User: The target is a winged helix-turn-helix transcriptional regulator from Halobacteria.

Target sequence: MGDSDESGDRGGRRPVVSDEQILELILDSSDPVVSAPELASEFPVSKTAVYKRLRDLQDRRLVDSKKIGQGRAWWITSEGREFLDDPE

Starting antibody Fv, with heavy chain (HC) and light chain (LC) each numbered sequentially: VH: QVQLVESGPALVKPTQTLTLTCSFSGFSLNDENKGISWIRQPPGKALEWLALIMYDDQKSYSSSLKTRLTISKDTSKSQVVLTMTNMDPVDTATYYCARTKKSLVRGYYYINLWGRGTLVTVSS VL: QPVLTQPPSASGTPGQRVTISCSGSSSLSDNAYISWYQQVPGTAPKLLIYGNKHRPSGVPDRFSGSKSATSASLAISGLQSEDEADYYCAASDSSSGGAHVFGGGTKLTVL

Co-folded model of the target and the binder:
Amino acid sequence: MGDSDESGDRGGRRPVVSDEQILELILDSSDPVVSAPELASEFPVSKTAVYKRLRDLQDRRLVDSKKIGQGRAWWITSEGREFLDDPE
Amino acid sequence: QVQLVESGPALVKPTQTLTLTCSFSGFSLNDENKGISWIRQPPGKALEWLALIMYDDQKSYSSSLKTRLTISKDTSKSQVVLTMTNMDPVDTATYYCARTKKSLVRGYYYINLWGRGTLVTVSS
Amino acid sequence: QPVLTQPPSASGTPGQRVTISCSGSSSLSDNAYISWYQQVPGTAPKLLIYGNKHRPSGVPDRFSGSKSATSASLAISGLQSEDEADYYCAASDSSSGGAHVFGGGTKLTVL
């Protein structure tokens, strides 16, 4: 178990892409929403891995989503922005 | 709670070396894209960035003051120290330590938390 | 590093919209990002805007930022008496190593 998209914290290893990086990219987008393929194009991970991370973030209320046609739109929530801003 | 506290205030004489300590709490420099900057503000004048030390010990200095500045950290004490040599009355200012974050996506820096500042007066 | 020029003062009445400019001595590069800081007299600065347009949590949405190739702007809508302060723009980019260039500051007076 080395570098993994879904890695737990085995021996101190971090995921290739952090939650903060994903949230920053969503926030930085010029569009109000993003898709998993768009996010995957910015990171060295698969679309499937990005989708799993987005589902985890949604379960934690840091992002939200809506099915649009055959794809899914994702956006950062107010809770996600607070997480990203690292408030006191 | 997250906070930064500068040592001082200080009164120094011209040519002396200033040493300022920033004590921080509520966050760690070892586990995020964070660093500590020093910024100063002479009375009635604009802010001037001085130096930065990042979590991975990368250091940056104002180009005009580089030869006079040294920044270091002691993560076990949650402290960052700034040393500025050859002080002059024009260096009289409020000195701030501040938490600086680096955008993980775009690589720019911004200052997201400031200490209260400490007055450093340089007079004979 | 560009020199950032701000008007030394600005003013408005409560409820109005005020814009504070921040102009580079040369074109601001596409990789240069602007942040804005509010400093109430006698206090430390506070972050208002980072990454050209993002508000940290706790900053009211009446504050907004924008950037073009040559300048950046801070807009304050619904001006309130507590907005009376000094406002500083700052620039950094990925190649700067964390160096910041600050504008000269703008003293905003609420009439």

All structures and binding outcomes discussed here are computed predictions, with no laboratory measurement behind them.

Would the binder bind better or worse after LC P56R?

Model: Better, by prediction, so this design becomes the template. In CDR-L2, proline only grazes target D85, while arginine brushes both D85 and D86. A hydrogen bond also appears between HC N33 and target E20. Such light contacts explain little, but a positive charge plausibly suits the target's acidic tail.

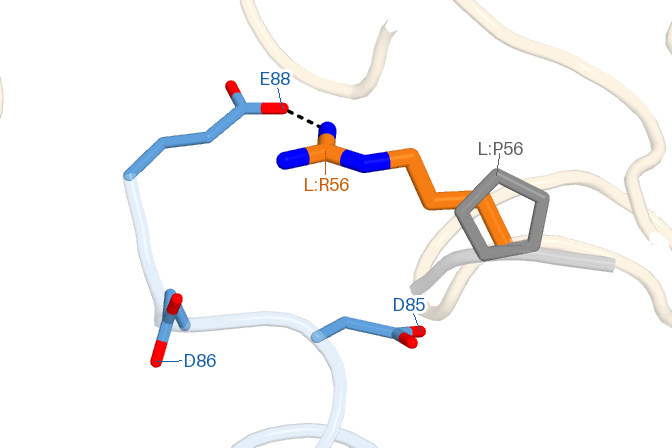
LC P56R near target D85, D86 and E88, with the old side chain in gray, the new one in orange and target residues in blue. Throughout, dashed lines are the polar contacts of just the one model drawn; only those that persist from model to model count as bonds in the text.

User: For the HC L104V variant, which way does binding move?

Model: No directional change is predicted, and the template stays. Leucine in CDR-H3 rests against target E20 and Q21, and its backbone hydrogen-bonds to E24. Valine keeps all of this and also leans on E24, so the shorter side chain seems sufficient.

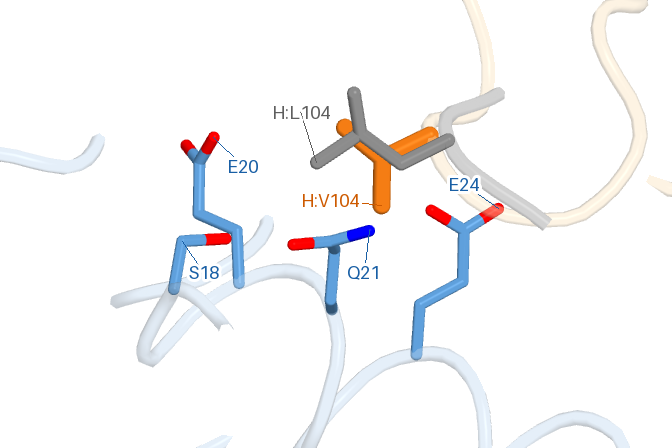
HC L104V with target S18, E20, Q21 and E24.

User: What does HC S103T do to affinity for the target?

Model: Nothing meaningful; predicted affinity holds steady and the template is unchanged. This CDR-H3 serine hydrogen-bonds to target E24, which threonine hardly reaches. The binder shifts, losing links from HC N33 and HC K101 to target E20 and from HC R99 to target D86. New packing of HC V2 and HC K34 against the target's tail may compensate.

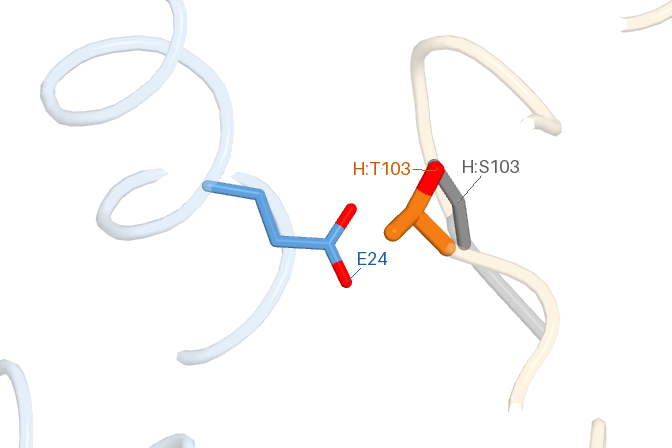
HC S103T beside target E24.

User: Is binding better or worse with LC Y50H/R56V?

Model: Worse, according to the prediction, so neither replacement is kept. The framework tyrosine hydrogen-bonds to target D85, whereas histidine makes only glancing contact. Valine at LC 56 stays near D85 but gives up the positive charge and the brush with D86. Either loss could be responsible.

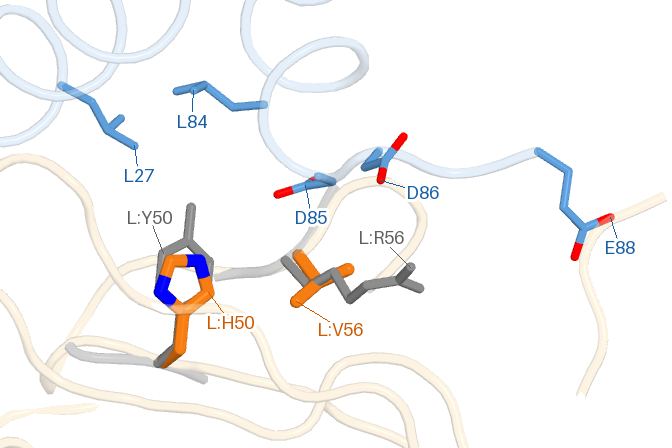
LC Y50H/R56V with target L27, L84, D85, D86 and E88.

User: In which direction does LC R56A alone take binding?

Model: Downward: modelled binding deteriorates, and the template keeps arginine. Alanine skims target D85 but no longer D86, and neighboring LC S57 loses its side-chain hydrogen bond to D85. This suggests that arginine contributes more than its faint contacts imply, perhaps through attraction to the nearby acids.

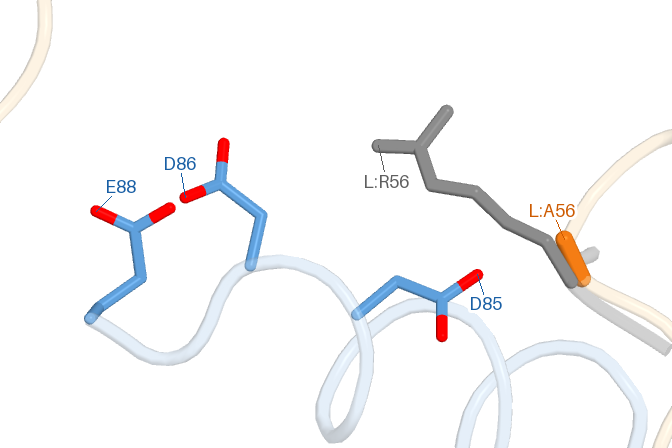
LC R56A near target D85, D86 and E88.

User: How is affinity affected by HC V105I/LC R56H?

Model: It is expected to hold steady, so the template stands. Valine in CDR-H3 lies against target E24 and L25; isoleucine extends this to Q21 and F43 and adds a backbone hydrogen bond to E24. Histidine at LC 56 settles against target D85, while HC N33 loses its bond to target E20. The replacements may each be neutral, or they may offset one another.

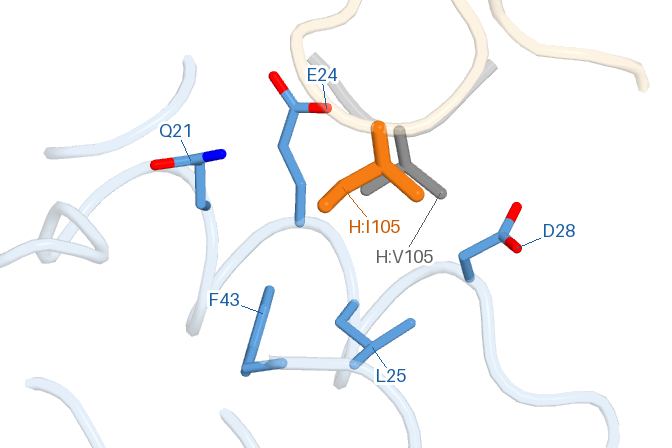
HC V105I with target Q21, E24, L25, D28 and F43.

User: Would LC K53R make the binder better or worse?

Model: Better, the prediction says, and this becomes the template. The CDR-L2 lysine has no lasting contact with the target, but arginine hydrogen-bonds to the backbone of target D28 and S29. Since the charge is the same, the gain probably comes from arginine's reach and its broad guanidinium group, which can donate to neighboring carbonyls at the end of a helix.

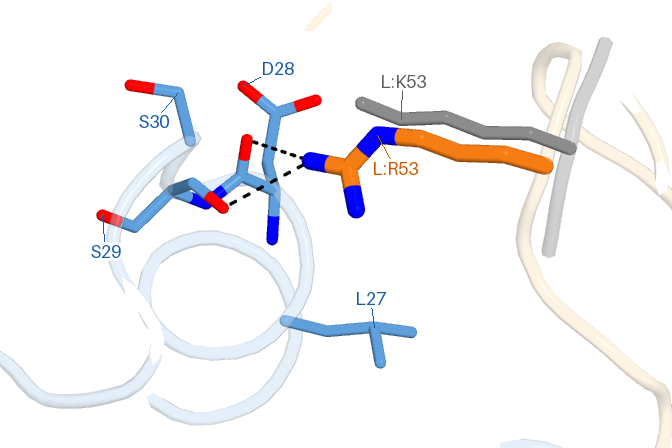
LC K53R with target L27, D28, S29 and S30.

User: Which way does binding go for the LC S57R variant?

Model: Downward in the model, so serine stays. This CDR-L2 residue sits against target R81 and E82 and hydrogen-bonds to D85 through both backbone and side chain. Arginine keeps the backbone bond, but its side chain bonds to the target backbone at E82 and D85 instead.

The binder shifts as well. HC V105 gains contacts with target Q21 and E24, but HC K101 loses its salt bridge to target E20, and HC N112 its bond to the target D85 backbone. A long cation may fit poorly next to target R81, despite the acids around it.

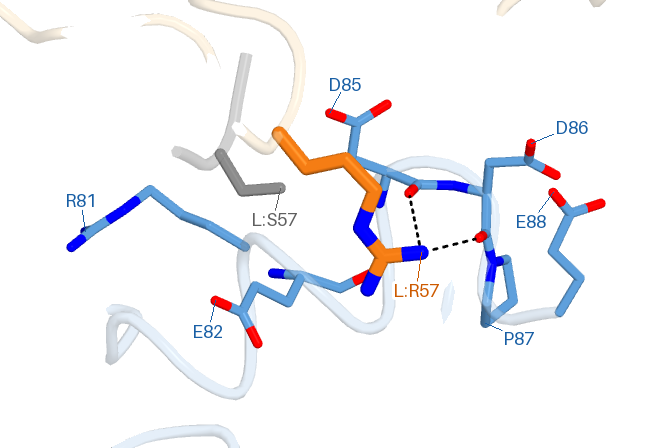
LC S57R with target R81, E82, D85 and D86.

User: What does HC E32Y/R106F do to affinity?

Model: It lowers predicted affinity, and the pair is dropped. The CDR-H1 glutamate lightly touches target R14, while tyrosine finds no steady partner. In CDR-H3, phenylalanine still lies against target D28 but cannot form arginine's salt bridge. That loss is the likelier cause, though neither replacement is isolated. Added contacts from HC V105 to target Q21 and E24 do not make up the difference.

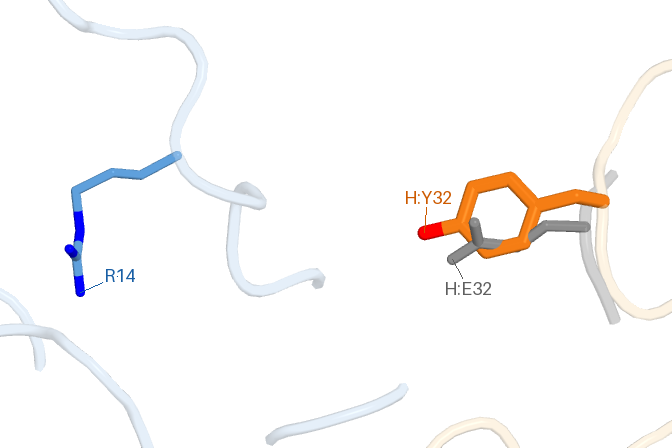
HC E32Y near target R14.

User: Better or worse after HC F27R?

Model: Neither; predicted binding is similar, and the template remains. The CDR-H1 phenylalanine has no stable target contact. Arginine reaches target E88 but forms no salt bridge, and simply touching the last residue of the chain appears to be worth little.

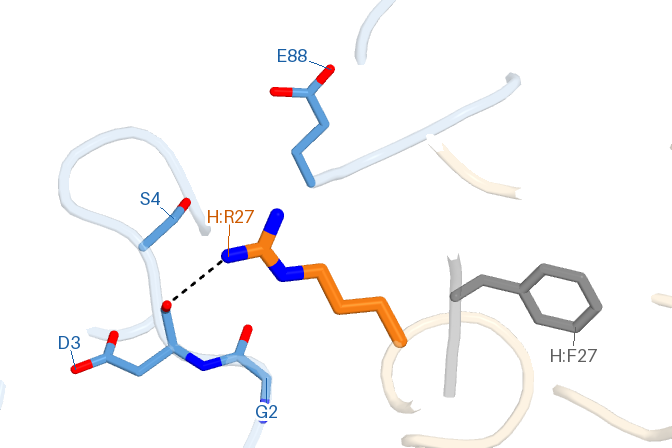
HC F27R with target G2, D3, S4 and E88.

User: For HC V105I/LC S57Y, what is the direction of any change?

Model: There is no computed change to speak of, so neither is adopted. Isoleucine again adds target Q21 and F43 to valine's contacts with E24 and L25. Tyrosine gives up serine's side-chain hydrogen bond to target D85, but keeps the backbone bond and spreads across S78, R81, E82 and D85. Bulk at LC 57 can evidently be accommodated, at least in this pairing.

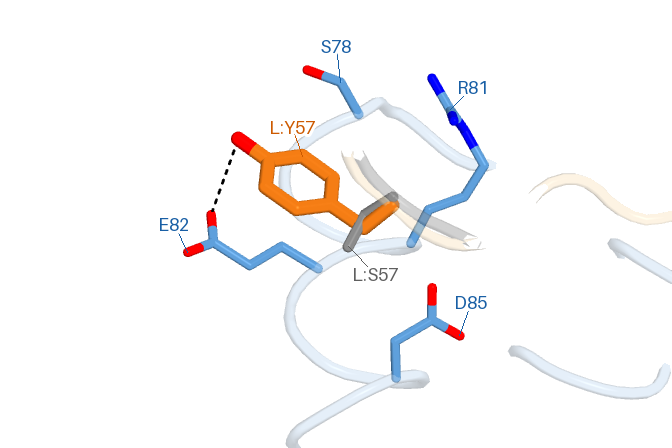
LC S57Y with target S78, R81, E82 and D85.

User: What happens to affinity with HC R99D?

Model: It falls in the prediction, so the template keeps arginine. That CDR-H3 side chain forms a salt bridge with target D86, while aspartate makes no lasting contact. HC K101 trades its salt bridge with target E20 for a bond to the D85 backbone, and LC S57 leaves target R81. The bridge to D86 also vanishes with HC S103T at no net cost, so repulsion from the acidic tail may be the larger problem.

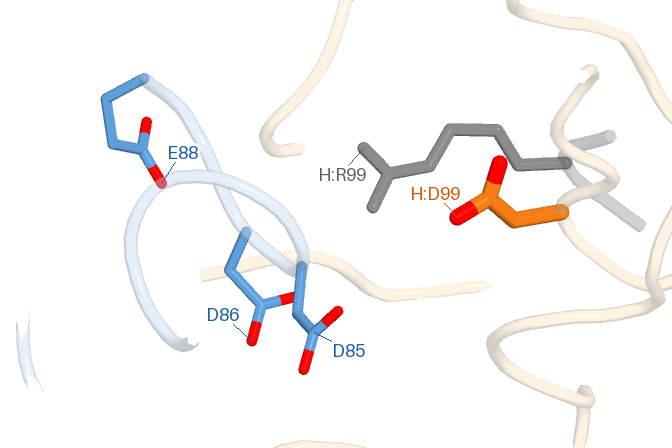
HC R99D near target D85, D86 and E88.

User: Would HC S103Y/L104T bind better or worse?

Model: Worse, as modelled, and the design is set aside. Tyrosine rests on target E24 and bonds to its backbone, replacing serine's bond to the side chain. Threonine keeps the backbone bond to E24 and adds one from its hydroxyl, but loses leucine's packing on target E20 and Q21. HC V105 also gains a backbone bond to target E24, while LC S57 leaves target R81. The extra hydrogen bonds may not repay the lost nonpolar contact, though either replacement could be at fault.

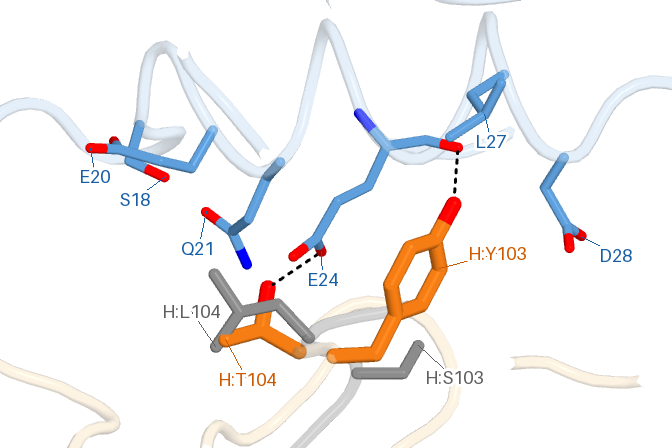
HC S103Y/L104T with target E20, Q21, E24, L27 and D28.

User: In which direction does binding move with HC K34R/S103F?

Model: Upward: predicted binding improves, and both replacements enter the template. In CDR-H1, lysine only skirts target P87, whereas arginine forms a salt bridge with D86. Phenylalanine exchanges serine's hydrogen bond to target E24 for packing across E24 and D28, on the same face of the helix.

Nearby, HC V105 moves from target L25 to Q21 and F43 and gains a backbone bond to E24, while HC K101 and HC L104 lose contact with target E20. The new salt bridge and the ring's broad contact are both plausible contributors, but their effects cannot be separated.

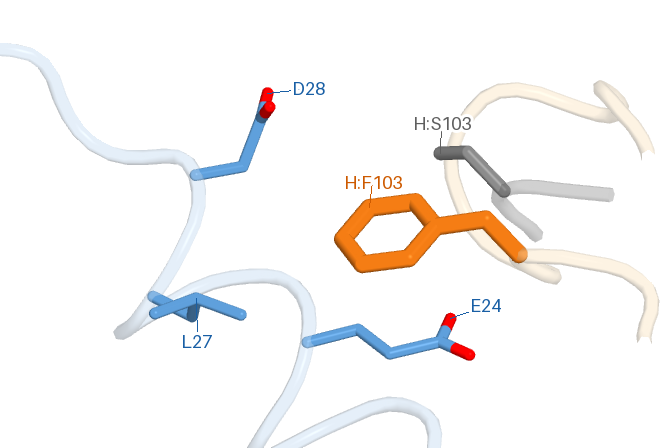
HC S103F with target E24, L27 and D28.

User: What does HC L104K do to affinity?

Model: Nothing meaningful is predicted, so leucine stays. Lysine preserves the packing on target Q21, presumably through its hydrocarbon stem, and the backbone bond to E24. It forms no salt bridge itself, and those that appear from HC R34 and HC K101 to target E20 bring no net gain.

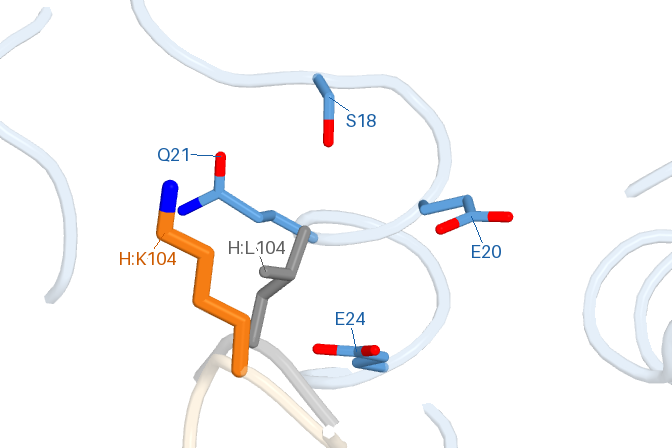
HC L104K with target S18, E20, Q21 and E24.

User: Is the binder better or worse with HC K102E/L104V?

Model: Neither; it should be similar by prediction, leaving the template as it is. At HC 102, lysine and glutamate both hardly touch target E24, which may be why this charge reversal is tolerated. Valine retains leucine's contacts with target Q21 and E24, and HC R34 and HC K101 again pair with target E20.

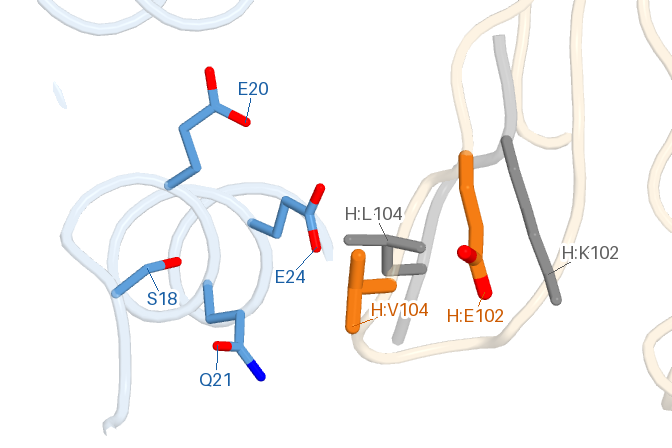
HC K102E/L104V with target S18, E20, Q21 and E24.

User: For the HC V105F/LC Y50K variant, which way does binding go?

Model: Sharply downward: modelled binding is far worse, and neither replacement is kept. Phenylalanine holds the backbone bond to target E24 but swaps valine's packing on Q21, E24 and F43 for L25. Lysine forms a salt bridge with target D85, at the cost of tyrosine's hydrogen bond there and its packing on L27.

LC S57 also loses its side-chain bond to target D85. New links from HC R34 and HC K101 to target E20, and from HC N112 to target D86, do not rescue the design. Lost packing at either site could explain the drop.

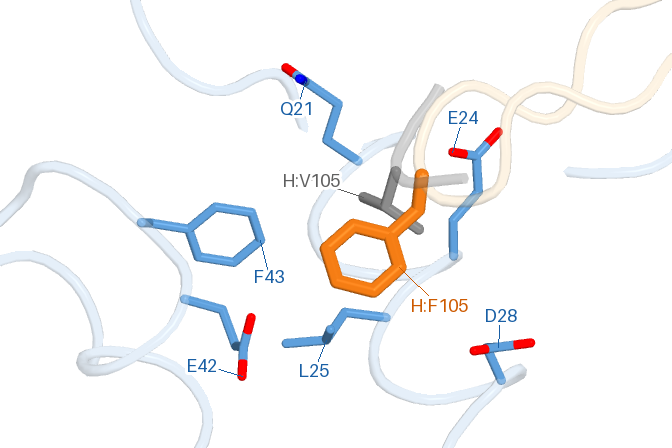
HC V105F with target Q21, E24, L25, D28, E42 and F43.

User: Which design is best overall?

Model: The one carrying HC K34R/S103F and LC K53R/P56R. It is predicted to bind far better than the starting antibody, and its interface is modelled with confidence.

Final sequence: VH: QVQLVESGPALVKPTQTLTLTCSFSGFSLNDENRGISWIRQPPGKALEWLALIMYDDQKSYSSSLKTRLTISKDTSKSQVVLTMTNMDPVDTATYYCARTKKFLVRGYYYINLWGRGTLVTVSS VL: QPVLTQPPSASGTPGQRVTISCSGSSSLSDNAYISWYQQVPGTAPKLLIYGNRHRRSGVPDRFSGSKSATSASLAISGLQSEDEADYYCAASDSSSGGAHVFGGGTKLTVL

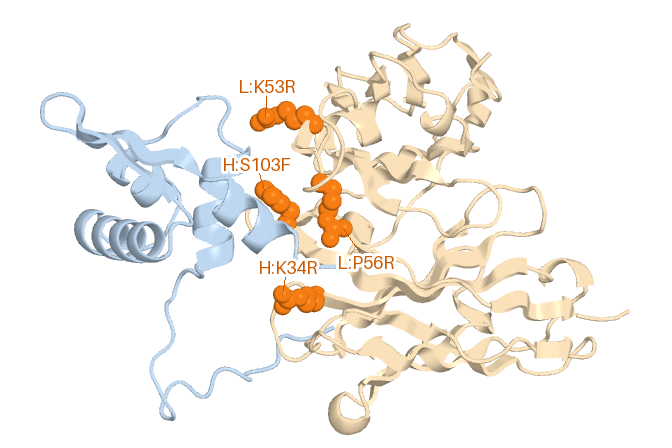
The whole final complex, with the target in pale blue, the binder in pale orange and side chains that differ from the start as orange spheres.

User: What does this target want from a binder?

Model: The predictions favor well-placed positive charges around the target's acidic tail. In the final model, HC R34 and HC K101 form salt bridges with target D86, and HC R99 lies against it and bonds to the P87 backbone. LC R56 pairs with target E88 and bonds to the backbone of D85 and D86. Target D85 also takes hydrogen bonds from LC Y50 and LC S57.

Along the target helix from E20 to D28, they favor nonpolar packing with polar anchors. HC F103 covers target E24 and D28, a compact branched residue at HC 105 meets target Q21 and F43, and LC Y50 and LC H54 rest on target L27. HC R106 pairs with target D28, and LC R53 holds the target backbone at D28 and S29. HC 104 accepts leucine, valine or lysine, each keeping the contact with target Q21.

The predictions argue against an acid at HC 99, alanine at LC 56 and arginine at LC 57. With less certainty, because they come only in pairs, they also disfavor replacing LC Y50 or HC R106, phenylalanine at HC 105, and HC S103Y/L104T. Added charge or extra contacts alone do not reliably improve predicted binding; where each side chain sits appears to matter more.